# Side-chain chemistry at the interface of a minibinder and acylphosphatase

The starting design is a helical minibinder of 71 residues, modelled against acylphosphatase.

Target sequence: MTTNNNGQAEERRAKTVRVLIKGRIQGVFYRNWTVENARELGMNGWVRNRRDGSVEALFSGDTQLVDRMVEKCRCGPNGASVTGVQVHPSSETAGDGFQKKPTL

Starting binder: REKMRKEVKKKFRQFVPKDEKAEKLLDKLLEQVEKNDEIDREDLENYFAANLGKYLTESQREILIEIILSN

Computed backbone of the complex, before any changes:
């Protein structure tokens, strides 16, 4: 049951974030690692490379699991050298599942 | 799968004879390809550029990528 007396309770249960990951990460299968881990955590959303060398992702799901997914992104797969992770709240509607998207 | 790995390694050895470090880097790529059916051309291009770029020309990398993608 959803309550409307406190929006904070609803946002703590689920949230959506857009994440920008910087570093030496396009050459270590970062997108495929992201898909695997996001699916394990029940995330909906997507991941894509950007032409500037960064990786961008949308994670939507349980608030605590989204936070865990973001923390995993700070390390990435073996061989990744992550130098920055920027996290922004998002109202984008994620579809069902988690997929790779074309490079933007 | 076994056919793809054999063909890629044969061609690779023509480009980069007797280099164990380079071959280990290729083996890591092929392991990922064998266990993950969602590996795409962009993944392959990025891996070769980042890890094997000093061993292979861009044309040589394209040849290997086509073998991998065509099975």
């Amino acid at each position: 049951m959803t309550t409307n007396n406190n929006g904070q309770a609803e946002e703590r249960r689920a949230k959506t974030v857009r994440v920008l990951i910087k570093g030496r990460i396009q050459g270590v299968f970062y997108r495929n690692w992201t898909v695997e881990n996001a699916r394990e955590l029940g995330m909906n959303g997507w991941v894509r490379n950007r032409r500037d060398g960064s990786v961008e992702a949308l994670f939507s799901g349980d608030t605590q699991l989204v936070d865990r997914m973001v923390e995993k992104c700070r390390c990435g797969p073996n061989g990744a050298s992550v130098t920055g992770v920027q996290v922004h709240p998002s109202s984008e509607t994620a579809g069902d599942g988690f997929q790779k998207k074309p490079t933007l | 799968r076994e056919k793809m790995r054999k063909e890629v390694k044969k061609k690779f050895r023509q480009f980069v004879p007797k280099d164990e470090k380079a071959e280990k880097l290729l083996d890591k790529l092929l392991e990922q390809v064998e266990k993950n059916d969602e590996i795409d051309r962009e993944d392959l291009e990025n891996y070769f550029a980042a890890n094997l770029g000093k061993y292979l020309t861009e044309s040589q990398r394209e040849i290997l990528i086509e073998i991998i993608l065509s099975n």

The binder meets the target with its second and third helices and the loop between them. Its Leu29, Gln32, Ile39, Asp43 and Tyr47 gather around Phe29, which lies in a target loop. Binder Asp40 and Asp43 form salt bridges with target Arg31 and Lys100, while binder Glu42 pairs with target Arg31 and binder Glu38 with target Arg39. All structures and outcomes here come from prediction, not from measurement.

## 1. Position 32

With glutamate in place of the binder's Gln32, predicted affinity is essentially unchanged, and the starting design stays. The two side chains are similar in size, and both reach from helix 2 to lie against target Phe29. Elsewhere, binder Glu42 loses its packing against target Asn49.

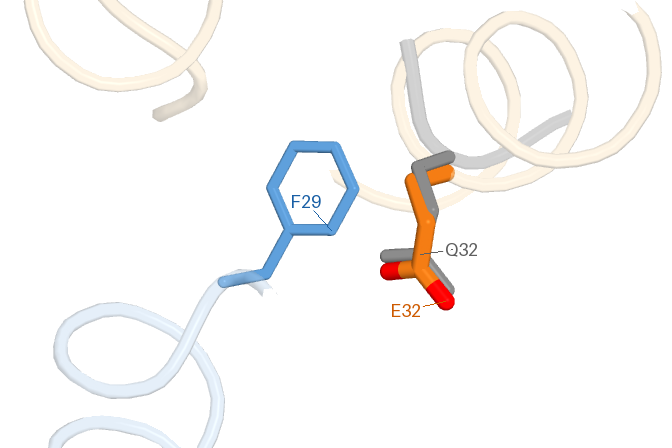
Glutamate (orange) in place of Gln32 (gray), with target Phe29 (blue). In every panel, a dashed line is a polar contact in that particular model; a bond that most other predictions lack is treated as absent in the text.

## 2. Position 47

Glutamine in place of Tyr47 is predicted to be strongly deleterious. The tyrosine, in helix 3, rests against target Phe29, and the mutant cannot be placed reliably. A flexible polar amide is probably a poor substitute for a broad aromatic surface.

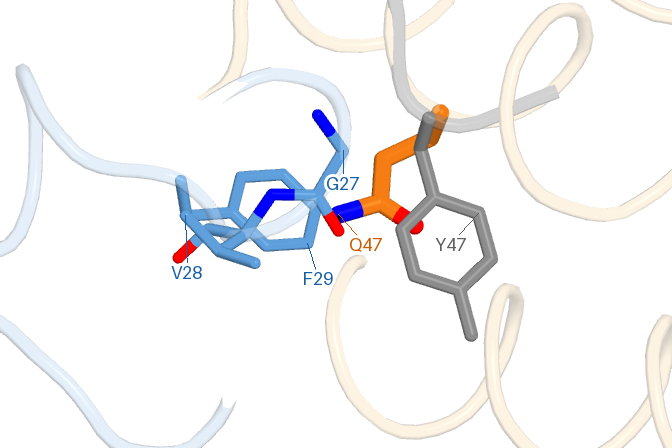
Glutamine in place of Tyr47, with target Gly27, Val28 and Phe29.

## 3. Positions 42 and 43

Asparagine in place of Glu42, with lysine in place of Asp43, gives far lower predicted affinity and no dependable model of the complex. Both helix 3 acids originally pair with target Arg31, and Asp43 also with target Lys100. Removing one charge and reversing the other plausibly turns attraction into repulsion.

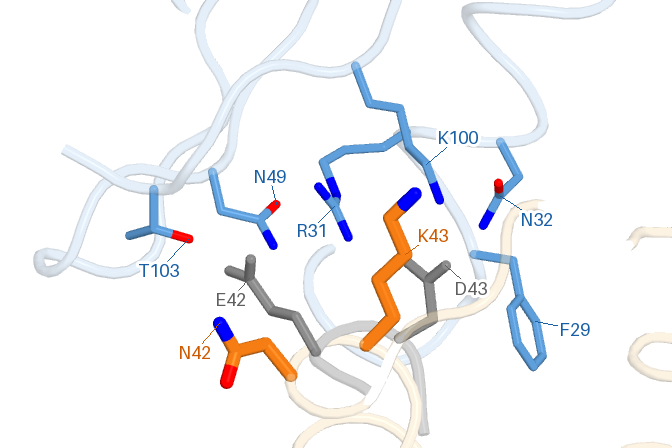
Asparagine and lysine in place of Glu42 and Asp43, overlaid on the earlier pose, with target Arg31, Asn49 and Lys100.

## 4. Position 39

The mutant with threonine in place of Ile39 is predicted to bind more tightly and becomes the best design so far. This loop residue trades packing against target Phe29 for a hydrogen bond to target Asn32, which loses its bond to binder Asp43. Threonine keeps isoleucine's branched shape, and its hydroxyl may better suit the neighboring amide.

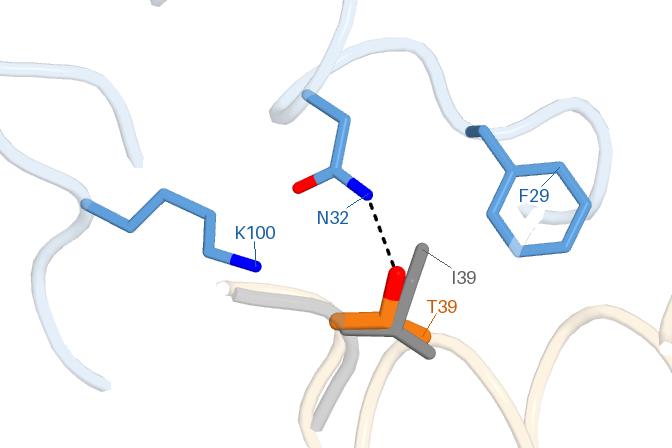
Threonine in place of Ile39, with target Phe29, Asn32 and Lys100.

## 5. Position 32

Aspartate in place of Gln32 lowers predicted affinity relative to the Thr39 design. It still touches target Phe29, so the contacts do not explain the loss. The shorter side chain may hold its charge less comfortably beside the ring.

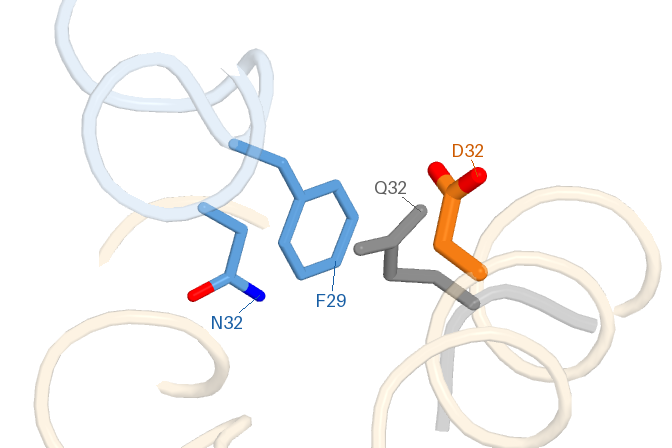
Aspartate in place of Gln32, with target Phe29 and Asn32.

## 6. Positions 32 and 46

With asparagine in place of Gln32 and histidine in place of Asn46, the mutant is predicted to bind more weakly. Binder position 32 still meets target Phe29, and the histidine in helix 3 keeps contact with target Gln26 while adding a hydrogen bond to it. Shortening position 32 could be the cost, as with aspartate, but neither substitution is tested alone.

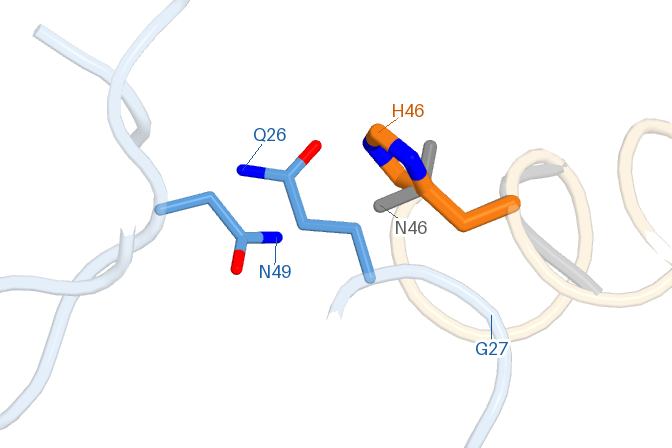
Histidine in place of Asn46, with target Gln26, Gly27 and Asn49.

## 7. Positions 40 and 47

Glutamine in place of Asp40, together with isoleucine in place of Tyr47, sharply lowers predicted affinity and leaves the binder's placement uncertain. A neutral amide cannot reproduce the loop's salt bridges to target Arg31 and Lys100, and isoleucine offers target Phe29 no ring. Either loss could be responsible.

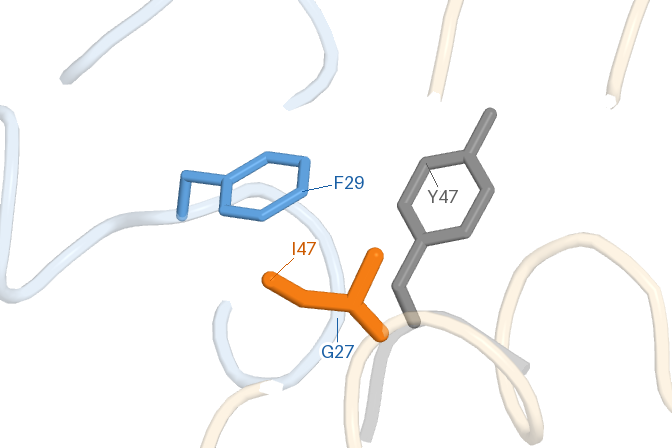
Isoleucine in place of Tyr47, overlaid on the earlier pose, with target Gly27 and Phe29.

## 8. Positions 43 and 46

Tyrosine in place of both Asp43 and Asn46 is predicted to be highly deleterious, and no convincing complex emerges. The aspartate touches target Phe29 and bridges to Arg31 and Lys100, while the asparagine lies against target Gln26. The substitutions remove a well-placed charge and may crowd this face of helix 3.

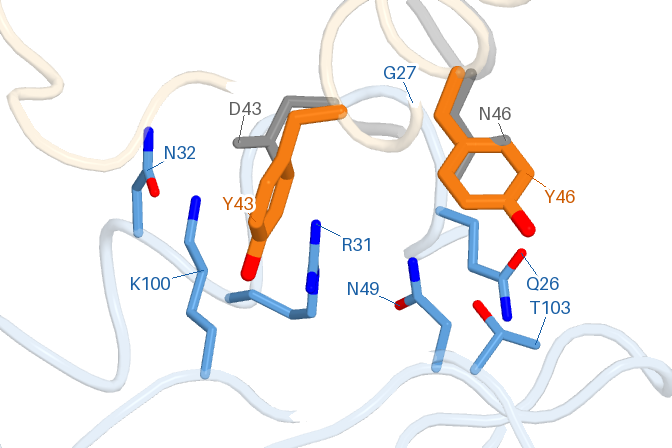
Tyrosines in place of Asp43 and Asn46, overlaid on the earlier pose, with target Gln26, Arg31 and Lys100.

## 9. Position 42

Aspartate in place of Glu42 is predicted to be neutral and is not kept. The shorter acid retains the hydrogen bond to target Thr103 but gives up the salt bridge to target Arg31 and the contacts with Asn49. These interactions seem dispensable, at least while a negative charge remains here.

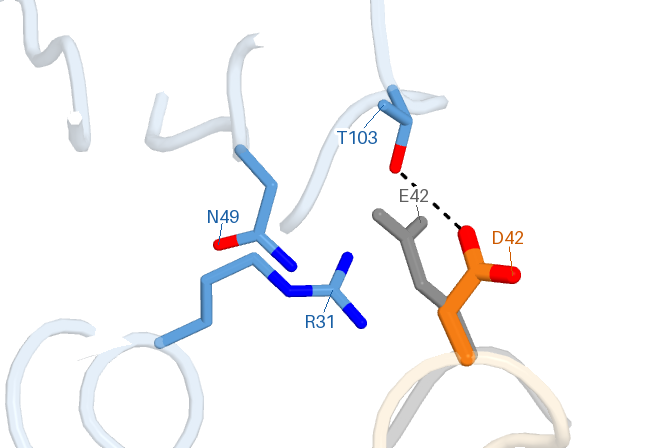
Aspartate in place of Glu42, with target Arg31, Asn49 and Thr103.

## 10. Position 40

Glutamate in place of Asp40 leaves predicted affinity about level, so aspartate stays. The longer acid pairs with target Arg31 but no longer with Lys100. Binder Asn46 gains a hydrogen bond to the backbone of target Gln26, which may offset that loss.

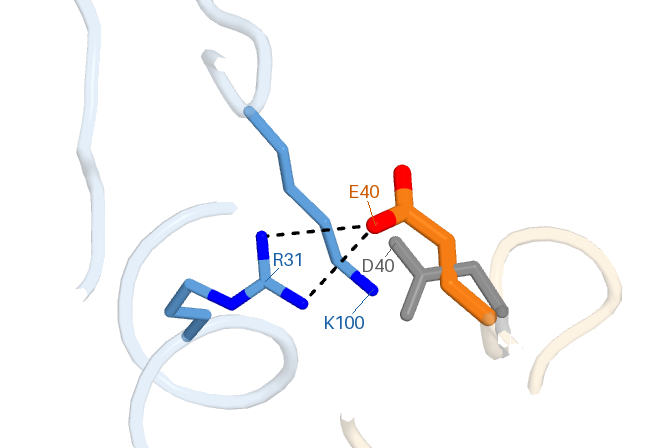
Glutamate in place of Asp40, with target Arg31 and Lys100.

## 11. Positions 36 and 47

A mutant with leucine in place of Asn36 and glutamine in place of Tyr47 is predicted to bind far more weakly, with no settled orientation. The loop asparagine only grazes target Asn32. Losing the tyrosine beside target Phe29 is the likelier cause, since that substitution alone has a similar effect in mutant 2.

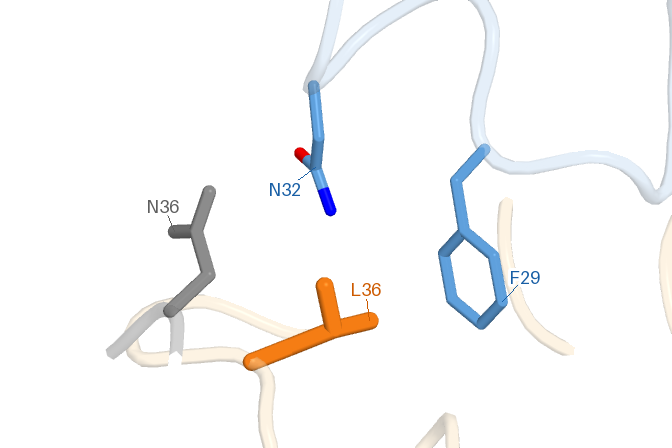
Leucine in place of Asn36, with target Phe29 and Asn32.

## 12. Positions 23 and 32

With aspartate in place of Glu23 and glutamate in place of Gln32, predicted affinity is higher, and both join Thr39 in the best design so far. Position 23, in helix 2, makes no lasting target contact in either form. Binder Glu32 stays against target Phe29 and adds a hydrogen bond to target Asn32.

The same glutamate lacks that bond in mutant 1, where it is predicted to be neutral. Binder Thr39 may have changed its surroundings, although a contribution from Asp23 cannot be excluded.

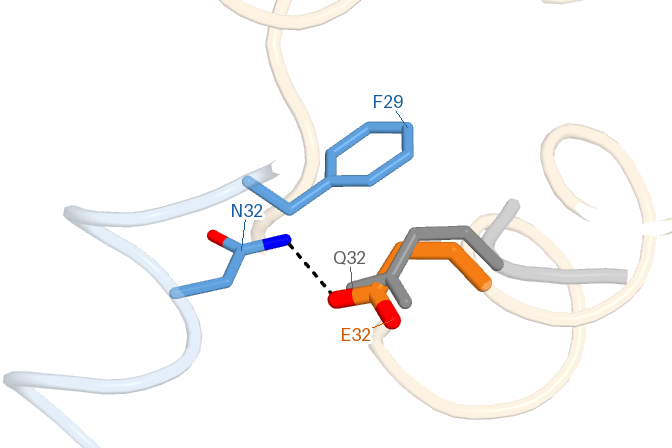
Glutamate in place of Gln32, with target Phe29 and Asn32.

## 13. Positions 36 and 42

Glutamine in place of Asn36, with tyrosine in place of Glu42, causes a large fall in predicted affinity, and the mutant docks unreliably. In the best design so far, Asn36 leans on target Asn32, and Glu42 engages target Arg31, Asn49 and Thr103. Since aspartate is tolerated at 42, added bulk or lost charge is a likelier explanation than any one missing contact, though the longer amide at 36 may contribute.

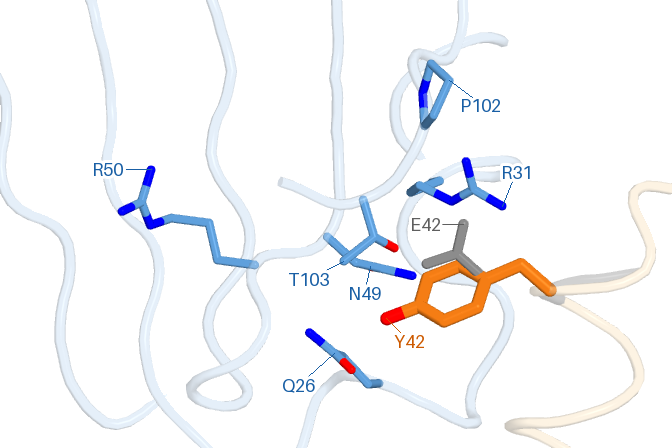
Tyrosine in place of Glu42, overlaid on the earlier pose, with target Arg31, Asn49 and Thr103.

## 14. Positions 47 and 59

Alanine in place of Tyr47, with glutamate in place of Ser59, is predicted to be deleterious. Alanine still touches target Phe29 but has much less surface to offer, and binder Glu32 loses its hydrogen bond to target Asn32. Position 59, in helix 4, has no stable target contact before or after.

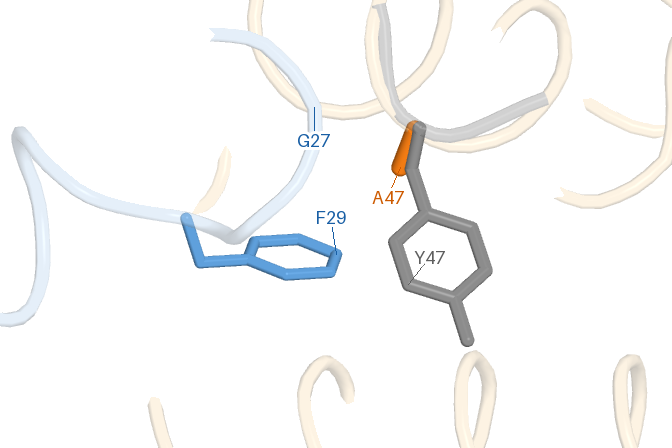
Alanine in place of Tyr47, with target Gly27 and Phe29.

## 15. Positions 47 and 54

Alanine in place of Tyr47, now with serine in place of Lys54, again lowers predicted affinity. Position 54, in helix 3, makes no persistent target contact, alanine meets target Phe29, and binder Glu32 loses the same hydrogen bond. The repetition points to the shared alanine as the cause.

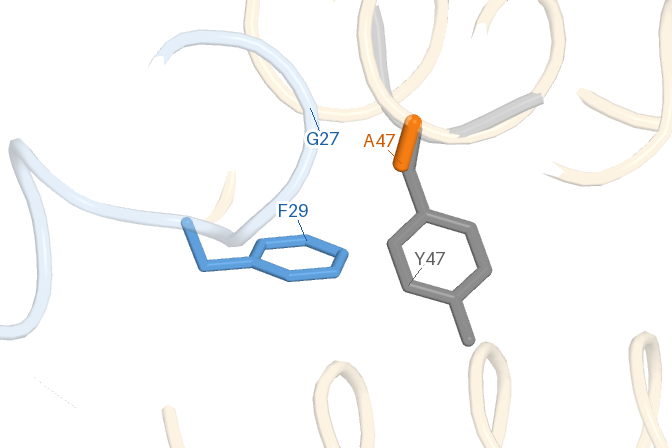
Alanine in place of Tyr47, shown with Gly27 and Phe29 of the target.

## 16. Positions 32 and 38

With leucine in place of Glu32 and threonine in place of Glu38, the design is predicted to bind more weakly. Leucine contacts target Phe29 but cannot hydrogen-bond to target Asn32. The new loop threonine bonds to that asparagine and keeps the backbone bond to target Lys100, but the salt bridge to target Arg39 is gone.

Meanwhile, binder Thr39 trades its bond to target Asn32 for packing against Phe29, and binder Asp43 regains its bond to that asparagine. The new contacts apparently fail to repay the losses, and the two substitutions' effects cannot be separated.

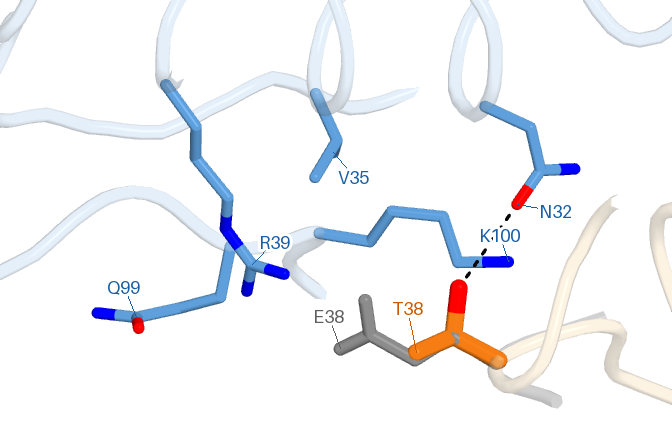
Threonine in place of Glu38, with target Asn32, Arg39 and Lys100.

## 17. Positions 39 and 46

Aspartate in place of Thr39, with leucine in place of Asn46, gives much lower predicted affinity and no trustworthy bound structure. The threonine hydrogen-bonds to target Asn32, while the asparagine only brushes target Gln26, Gly27 and Asn49. Another acid between binder Glu38 and Asp40 might strain the loop, or leucine might suit its polar surroundings poorly.

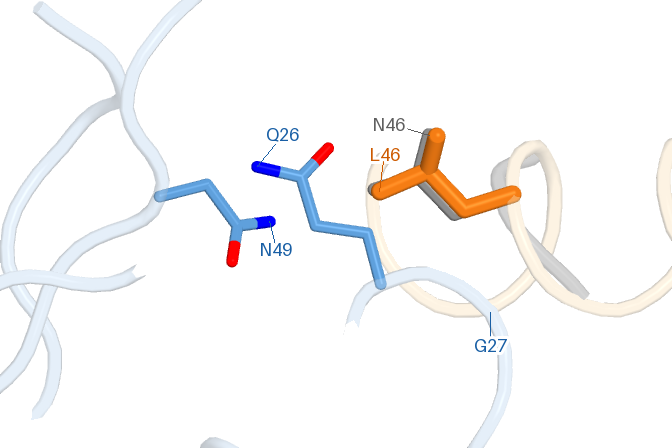
Leucine in place of Asn46, with target Gln26, Gly27 and Asn49.

## 18. Positions 20 and 28

Proline in place of Glu20 and isoleucine in place of Lys28 are together predicted to be neutral, and neither is kept. These helix 2 positions lack consistent target contacts before and after. Binder Asn51 gains a hydrogen bond to target Arg24, without evident benefit.

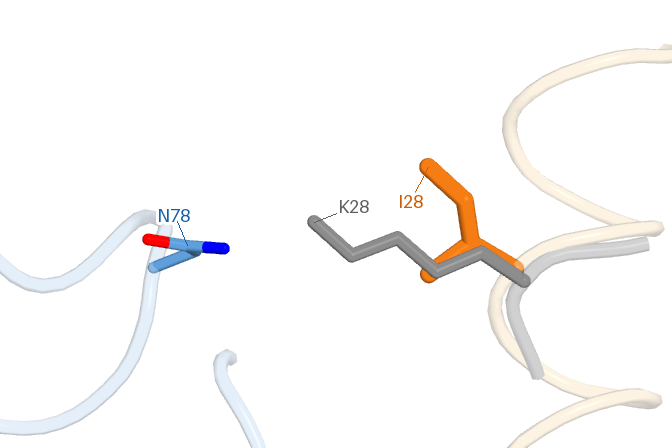
Isoleucine in place of Lys28, with target Asn78.

## The resulting design and the target's preferences

The best design overall is mutant 12, with aspartate in place of Glu23, glutamate in place of Gln32 and threonine in place of Ile39. Its predicted affinity is far higher than the starting design's, and its interface is modelled with confidence.

Final binder: REKMRKEVKKKFRQFVPKDEKADKLLDKLLEEVEKNDETDREDLENYFAANLGKYLTESQREILIEIILSN

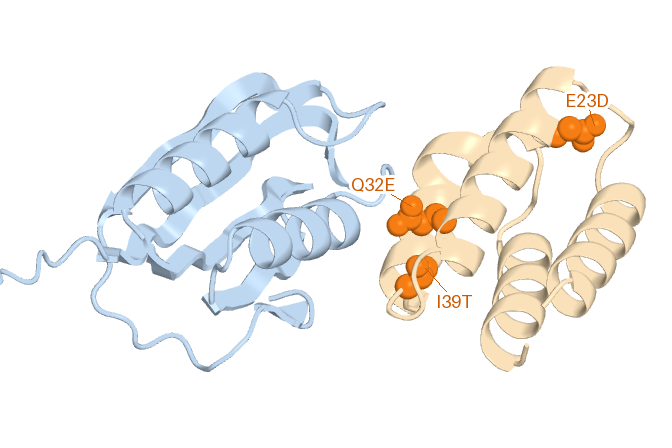
The final complex, with the target pale blue, the binder pale orange and the side chains that differ from the start as orange spheres.

The predictions favor a binder that surrounds target Phe29 and presents acids to the basic residues nearby. Tyrosine at binder position 47 is preferred to every alternative tried, probably for its aromatic surface. Acids at binder positions 38, 40, 42 and 43 complement target Arg39, Arg31 and Lys100, and either aspartate or glutamate serves at 40 or 42. Beside target Asn32, the favored combination is threonine at 39 and glutamate at 32, both hydrogen-bonding to it.

The predictions argue against small or polar nonaromatic residues at 47 and shortened side chains at 32. They also disfavor removing the interface acids or adding bulk at 42, 43 and 46, although that evidence comes only from paired substitutions.